# Side-chain substitutions in a minibinder against RraB

The target is the ribonuclease E inhibitor RraB from Sphingomonas.

Target sequence: MPNQPNTPIDEARFEAEWEQDQELLAQLAANGDVATIARTVDVSFIGREQALEVLAEAAEDLGFEFGQFVPDEDAEEEGQWRLDLDIVQTIEPEAVKALTRKCLEIEATYSGVEYDGWGCMATTGAND

Starting binder sequence: MRILRRRGRRFIELRLSEGTIVYIEIEDDNVIITVIRDGRRYFYRFRRFPEDVESFVRRFVRRKFR

The two are predicted to dock like this:
């Protein structure tokens, strides 16, 4: 492990997320996805509206585009919202690891914001 | 809605309007959603397991695939 005196995220949490990311990558590959093709990747964050507004205002500086910002009506917690951000990138393993680290760093930095996952269209290169 | 099993895991199949098909796979604290629509396949993972997965997925599809 690198010796970093001020690590912003929980490395055990990152490893757990990466295990689940690999499951999604395996399903994409099984469906003909070509990981080296750039595509829009959706990342999702949850929290209270005001907390997510702070993140939404910073999103461009963080390298994202705004996607959607809606109430999370199926959440057990009252007043929960969902902010989806977009980024165009490949889904090669190192790119996904970097994205997941970035999302966990956001969670650790922005009070009241929780990272909730990601997704994309399977991109085959034929007519994508 | 159909409930399917593969390798000991439960899959939920939802057939929605306009020929949209959704598969929902629940694994511990992870939900994987596959949306098949207009000849395209979309794959998402969510960390949270919603109490009403069907309602969550129907709303998700509506907002993402308007």
């Amino acid at each position: 492990m690198p010796n970093q005196p001020n690590t912003p995220i929980d490395e055990a949490r990152f490893e757990a997320e990466w295990e689940q990311d690999q499951e999604l990558l395996a399903q994409l590959a099984a469906n003909g996805d070509v990981a080296t093709i750039a595509r829009t990747v959706d990342v999702s964050f949850i929290g209270r509206e005001q907390a997510l507004e702070v993140l939404a205002e910073a999103a461009e500086d963080l390298g994202f585009e705004f996607g959607q910002f809606v109430p999370d009506e199926d959440a057990e917690e009252e007043g929960q919202w969902r902010l989806d951000l977009d980024i165009v990138q490949t889904i090669e393993p190192e790119a996904v690891k970097a994205l997941t680290r970035k999302c966990l760093e956001i969670e650790a930095t922005y009070s009241g914001v929780e990272y909730d996952g990601w997704g994309c269209m399977a991109t085959t290169g034929a007519n994508d | 809605m159909r409930i399917l099993r593969r390798r000991g895991r439960r899959f939920i199949e939802l057939r929605l309007s306009e020929g949209t098909i959704v598969y929902i796979e629940i694994e511990d604290d992870n939900v994987i959603i596959t949306v098949i629509r207009d000849g395209r396949r979309y794959f998402y993972r969510f960390r949270r397991f919603p109490e009403d997965v069907e309602s969550f997925v129907r709303r998700f599809v509506r907002r993402k695939f308007r």

All structures and outcomes described here are computational predictions about the binding interface, not measurements.

## Trial 1: Glu25Leu and Phe43His

Carrying Glu25Leu and Phe43His, the binder is probably much weaker than the starting sequence, which serves as the working design. Glu25, on the binder's second strand, originally hydrogen-bonds to target Gln27. Phe43, on the fourth strand, nestles among target Leu24, Gln27, Leu28, Asn31 and Ala122, and its backbone pairs with target Cys120. The variant cannot be placed reliably on the target and is discarded. Histidine may be too polar for this partly hydrophobic site, but the two substitutions cannot be judged separately.

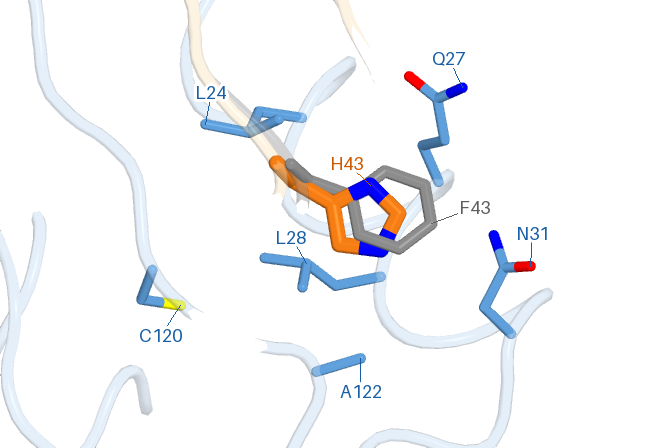
Phe43His beside target Leu24, Gln27, Leu28, Asn31, Cys120 and Ala122, with the old side chain in gray, the new one in orange and target residues in blue. In every panel, a dashed line is a polar contact in that particular model; only those that persist from model to model count as bonds in the text.

## Trial 2: Arg45Val

Arg45Val yields a binder that is predicted to grip the target far less firmly than the working design. Arg45, on the fourth strand, forms salt bridges with target Glu17 and Asp21, lies against target Gln20, Leu24 and Trp118, and shares backbone hydrogen bonding with Trp118. Valine keeps no lasting contact, and the binder settles in a different position. A short, uncharged side chain presumably cannot reach or complement the acidic residues of the target helix. Arginine stays.

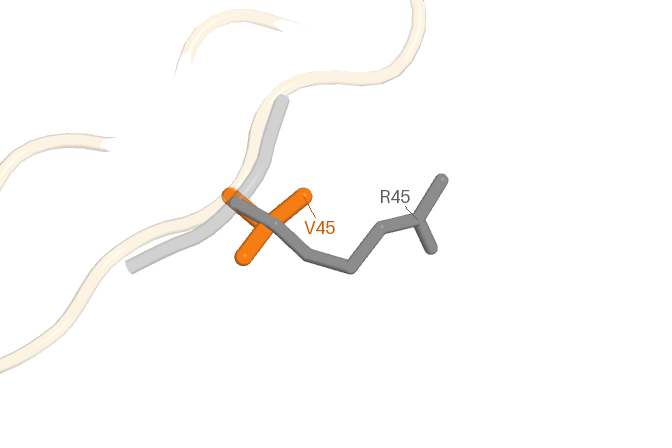
Arg45Val, with the old binder superimposed on the new pose and no target residue near enough to draw.

## Trial 3: Arg45His and Arg47His

Under Arg45His and Arg47His, predicted binding to the target is much worse. Arg47, in the loop after the fourth strand, originally forms salt bridges with target Glu17 and Glu114 despite the like charge of target Arg13 nearby. It also touches target Tyr115 and pairs its backbone with target Asp116. With both arginines replaced, no dependable binding position emerges, and the variant is rejected. Histidine is shorter and mostly neutral, so lost charge pairing is a likely cause, though each position's share is unknown.

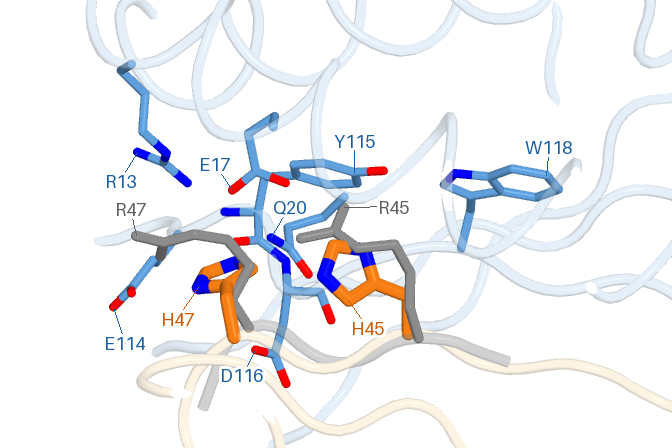
Arg45His and Arg47His with target Arg13, Glu17, Gln20, Glu114, Tyr115, Asp116 and Trp118.

## Trial 4: Tyr44Asn and Arg47Glu

For the Tyr44Asn and Arg47Glu variant, the modelled interface binds far worse. Tyr44, on the fourth strand, originally covers target Asp42 and Gly119. The binder now shifts to another position, where neither new residue holds a stable contact. Asparagine gives up a broad aromatic face, while glutamate would put negative charge near target Glu17 and Glu114. Either could explain the loss, and neither is kept.

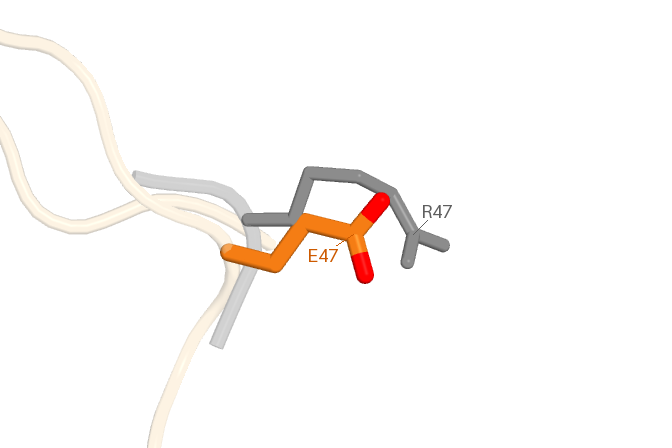
Arg47Glu, with the old binder overlaid on the new pose and no target residue within drawing distance.

## Trial 5: Tyr44Trp

Carrying Tyr44Trp, the binder is probably about as strong as the working design. Tryptophan still rests on target Gly119 and now hydrogen-bonds to target Asp42. Elsewhere, binder Phe46 gains contact with target Asp116, while binder Phe56 loses contact with target Arg82. Glycine has no side chain, which may leave room for either flat ring. The new hydrogen bond brings no evident net benefit, and tyrosine stays.

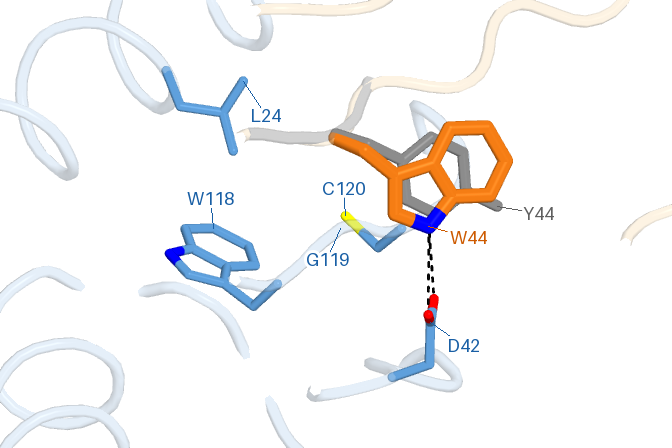
Tyr44Trp near target Leu24, Asp42, Trp118, Gly119 and Cys120.

## Trial 6: Glu27Arg and Phe46Leu

Glu27Arg with Phe46Leu yields a binder expected to grip the target about as firmly as the working design. The first substitution removes a loop charge that sits unfavorably near target Glu23, but the arginine only grazes that residue and target Gln20. On the fourth strand, Phe46 lies against target Arg82, whereas leucine merely brushes target Asp116 and Gly117. Binder Phe56 also leaves target Arg82, and binder Arg63 loses a hydrogen bond to target Gln68. The effects may be small or may cancel. The pair is not adopted.

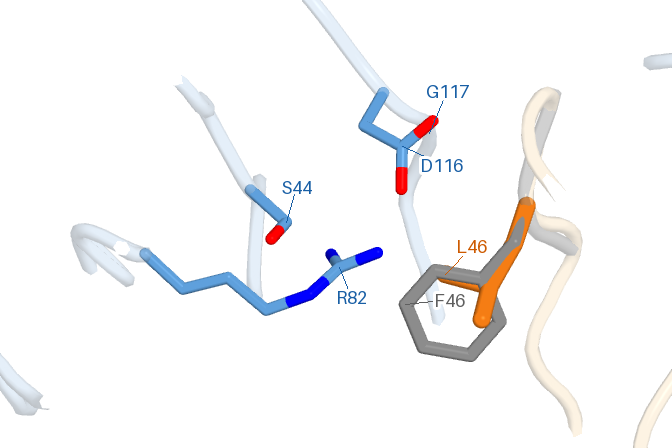
Phe46Leu with target Ser44, Arg82, Asp116 and Gly117.

## Trial 7: Arg41Leu

Under Arg41Leu, predicted binding is essentially unaffected. Both side chains at this fourth-strand position lean against target Asn31, and the backbone pairing with target Ala122 persists. The position therefore seems to work through its main chain and simple packing, with no need for positive charge. The working design is unchanged.

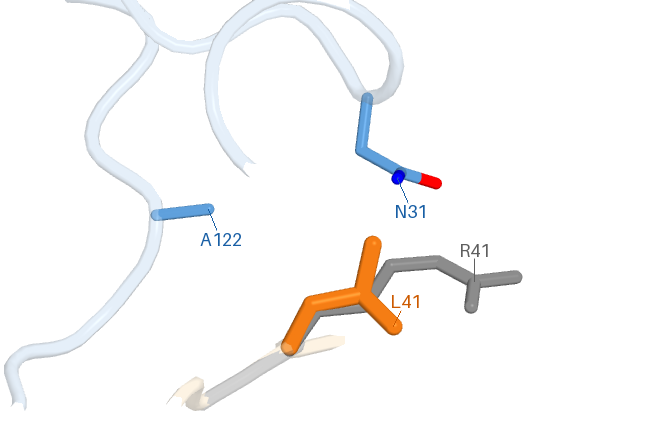
Arg41Leu beside target Asn31 and Ala122.

## Trial 8: Phe43Ser

For the Phe43Ser variant, the interface is predicted to bind much worse. Serine retains the backbone pairing with target Cys120 and touches target Leu28, but loses the ring's contacts with target Leu24, Gln27, Asn31 and Ala122. Target Gln27 trades its hydrogen bond with binder Glu25 for one with binder Thr34, and binder Arg59 settles against target Asp74. This single substitution suggests that strand pairing is not enough: the space beside the target helix needs a bulky, nonpolar occupant. Phenylalanine stays.

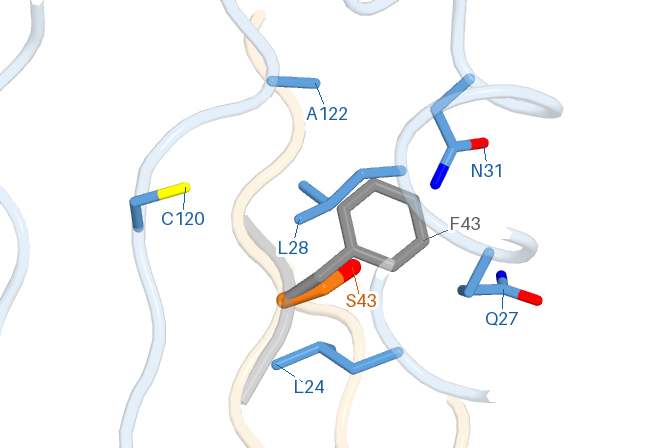
Phe43Ser among target Leu24, Gln27, Leu28, Asn31, Cys120 and Ala122.

## Trial 9: Arg9Leu

Carrying Arg9Leu, the binder probably holds the target about as well as the working design. Arg9 reaches from a binder loop to form a salt bridge with target Glu23, while leucine makes no persistent contact. Salt bridges at the rim of an interface compete with water and often add little, which may be the case here. The substitution is not carried forward.

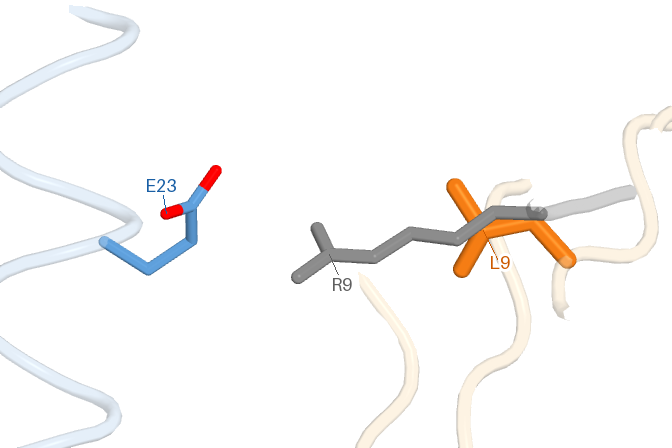
Arg9Leu and target Glu23.

## Trial 10: Tyr44Phe and Arg45Lys

Tyr44Phe with Arg45Lys yields a binder that, compared to the working design, is predicted to grip far less firmly. Yet phenylalanine still covers target Asp42 and Gly119. Lysine preserves the salt bridges to target Glu17 and Asp21 and the pairing with target Trp118, and it adds a hydrogen bond to the Glu17 backbone and a contact with target Gly117. Binder Ile32 does lose touch with target Gln27, but the contacts do not account for so large a drop. The pair is rejected.

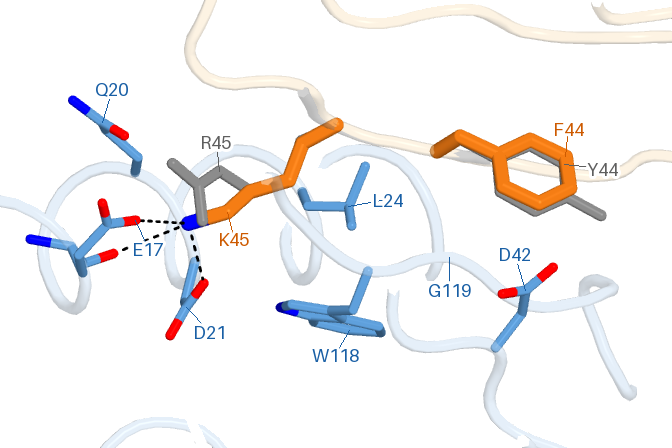
Tyr44Phe and Arg45Lys with target Glu17, Gln20, Asp21, Leu24, Asp42, Trp118 and Gly119.

## Trial 11: Asn30Tyr and Arg41Met

Under Asn30Tyr and Arg41Met, predicted binding is better, and this variant becomes the working design. In the loop before the binder's third strand, Tyr30 lies against target Gln20 without the hydrogen bond that asparagine makes. Binder Arg45 now hydrogen-bonds to Gln20 instead, while its packing against target Trp118 lapses. Met41 keeps arginine's contacts with target Asn31 and Ala122. Binder Phe46 moves from target Arg82 to Ser44 and Asp116, and binder Glu51 no longer crowds the like charge of target Glu76. The broader tyrosine surface or these rearrangements may help, but neither substitution can be credited alone.

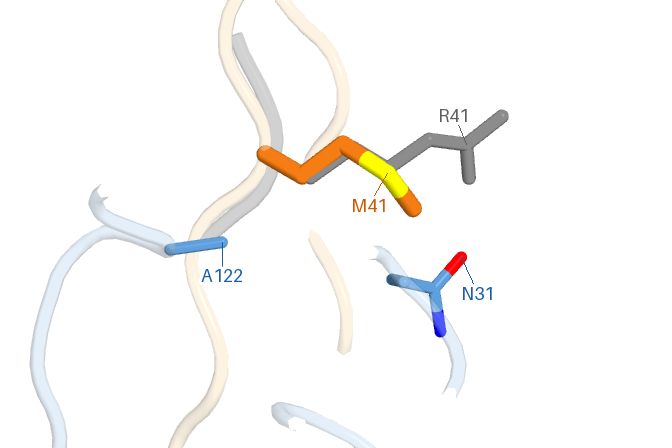
Arg41Met beside target Asn31 and Ala122.

## Trial 12: Arg45Lys

For the Arg45Lys variant, the modelled interface binds about as well as that of the new working design. Lysine keeps the salt bridges with target Glu17 and Asp21, the hydrogen bond to target Gln20 and the backbone pairing with target Trp118. It also lies against Trp118 and hydrogen-bonds to the Glu17 backbone. In this background, either long, positively charged side chain appears to serve. Arginine is retained.

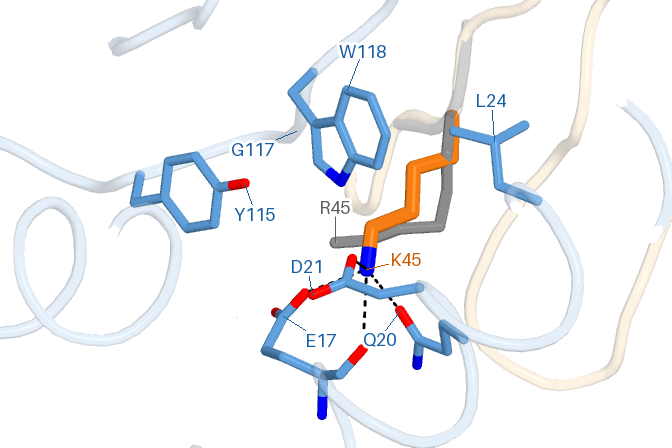
Arg45Lys with target Glu17, Gln20, Asp21, Leu24, Tyr115, Gly117 and Trp118.

## Trial 13: Arg40Lys

Carrying Arg40Lys, the binder is probably no different in strength from the working design. Both residues lie against target Met121 near the start of the binder's fourth strand, and both have a hydrocarbon stem that plausibly suits methionine. A new contact between binder Pro50 and target Asp74 makes no apparent difference. Arg40 stays.

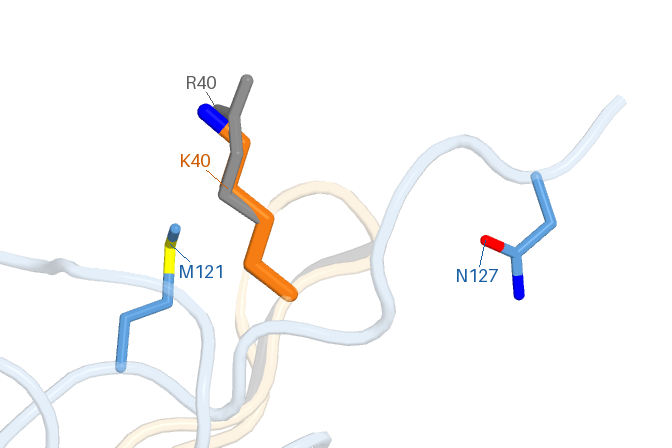
Arg40Lys near target Met121 and Asn127.

## Trial 14: Glu25Ile

Glu25Ile yields a binder expected to grip about as firmly as the working design. Glutamate hydrogen-bonds to target Gln27 but also sits near the negative charge of target Glu23. Isoleucine only skims Gln27, and binder Ile32 loses contact with that residue too. Relief of repulsion may offset these losses, and the substitution is not kept. Tolerance of a hydrophobic residue here points toward Phe43His as the main problem in trial 1, although the residue and background differ.

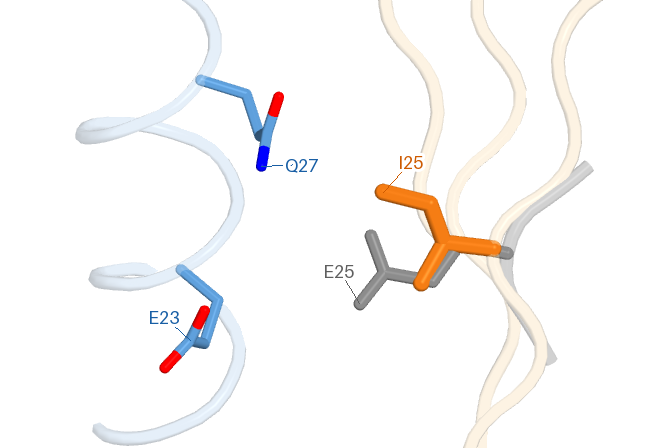
Glu25Ile with target Glu23 and Gln27.

## Trial 15: Tyr42Val and Arg48Tyr

Under Tyr42Val and Arg48Tyr, computed binding is much worse. On the fourth strand, valine still touches target Met121, as tyrosine does. In the following loop, Arg48 lies along target Ile46, Glu114 and Asp116 and forms a salt bridge with Glu114. Tyr48 keeps the backbone hydrogen bond to Asp116 but turns toward target Ala75 and the Glu76 backbone.

Binder Tyr44 gains a hydrogen bond to target Asp42, but binder Arg45 leaves target Leu24, and binder Glu51 again approaches target Glu76. Losing the contacts of Arg48 is a plausible cause, though the smaller residue at 42 may contribute. Both substitutions are discarded.

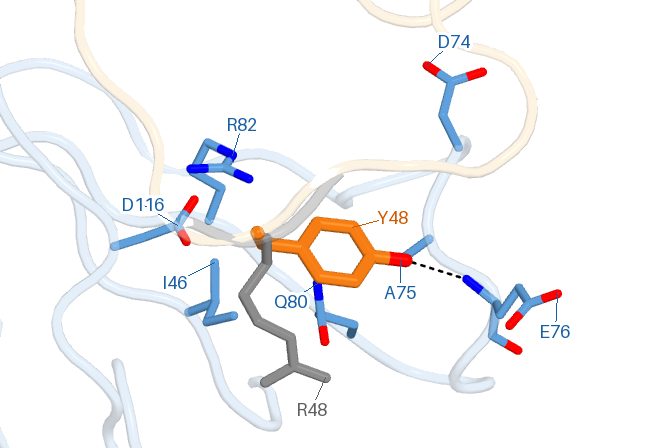
Arg48Tyr with target Ile46, Asp74, Ala75, Glu76, Gln80, Arg82 and Asp116.

## Trial 16: Phe56Trp

For the Phe56Trp variant, the interface is predicted to bind better, and it becomes the working design. Position 56, on the binder's helix, faces an acidic target loop. Tryptophan preserves phenylalanine's contact with target Asp74 and adds a hydrogen bond to target Asp72. Its indole ring carries an NH donor that phenylalanine lacks, so the gain probably comes from combining aromatic packing with a polar partner for the loop.

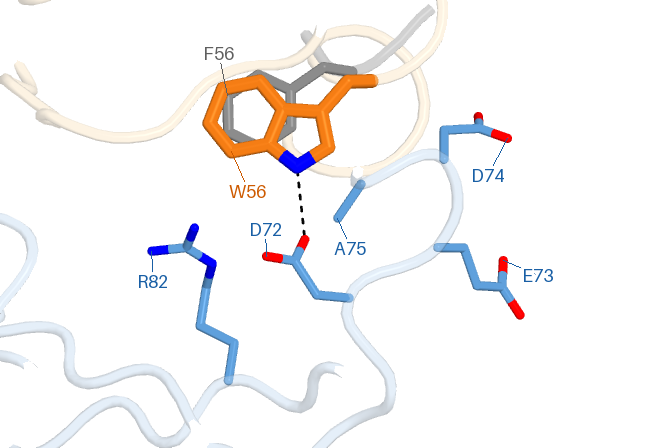
Phe56Trp beside target Asp72, Glu73, Asp74, Ala75 and Arg82.

## Trial 17: Arg37His

Carrying Arg37His, the binder is probably as strong as the working design. Neither residue at this third-strand position maintains contact with the target, which likely explains why the change in size and charge matters so little. Arginine stays.

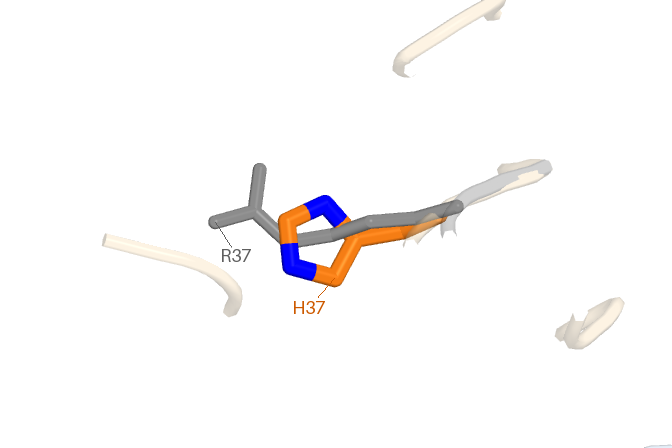
Arg37His, with no target residue close enough to show.

## Trial 18: Tyr44Phe and Arg45Lys

Tyr44Phe with Arg45Lys yields a binder predicted to grip about as firmly as the current working design. Phenylalanine stays over target Gly119 but loses target Asp42. Lysine keeps the salt bridges to target Glu17 and Asp21, exchanging a hydrogen bond to target Gln20 for one to the Glu17 backbone. Binder Ile32 meets target Leu24, and target Glu23 gains both a salt bridge with binder Arg9 and an unfavorable neighbor in binder Glu25.

The pair is not adopted. Its large predicted cost in trial 10 is absent here, which suggests a dependence on background that the contacts do not clearly explain.

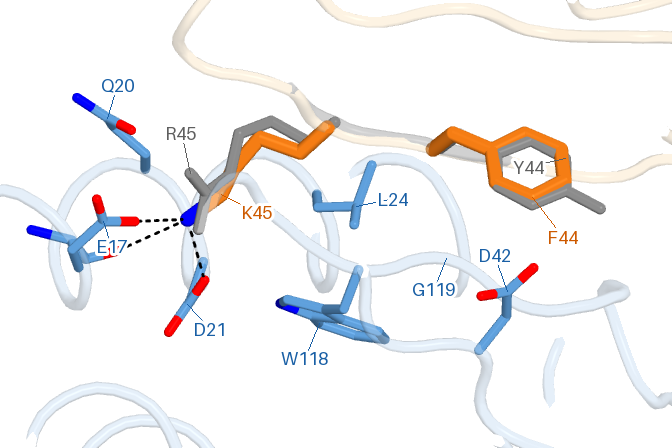
Tyr44Phe and Arg45Lys near target Glu17, Gln20, Asp21, Leu24, Asp42, Trp118 and Gly119.

## The final design

The best design comes from trial 16 and carries Asn30Tyr, Arg41Met and Phe56Trp. It is predicted to bind better than the starting design, and its interface is modelled with confidence.

Final binder sequence: MRILRRRGRRFIELRLSEGTIVYIEIEDDYVIITVIRDGRMYFYRFRRFPEDVESWVRRFVRRKFR

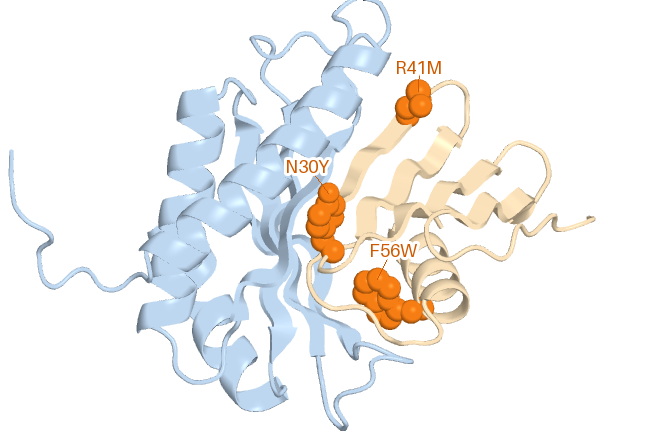
The final complex, with the target in pale blue, the binder in pale orange and the side chains that differ from the start as orange spheres.

## What the target wants from a binder

The predictions favor a binder whose fourth strand and following loop pair with the target backbone from Asp116 to Ala122. Binder position 43 needs a bulky hydrophobic residue such as phenylalanine against target Leu24 and Leu28. Position 45 needs a long cation for target Glu17 and Asp21, with arginine the safer choice across backgrounds. Arginines at binder positions 47 and 48, near target Glu114, are worth keeping, although they are replaced only alongside other substitutions. An aromatic ring at 44 suits target Gly119.

Around this core, the predictions favor tryptophan at binder position 56 for target Asp72 and Asp74, and the combination of Tyr30 and Met41. Binder Arg59, Arg63 and Lys64 pair with further acidic target residues, but their importance is untested. Binder positions 9, 25, 37 and 40 tolerate the single substitutions tried.

The changes to avoid are small or polar residues at 43, short uncharged residues at 45, and probably any removal or reversal of the positive charges at 47 and 48.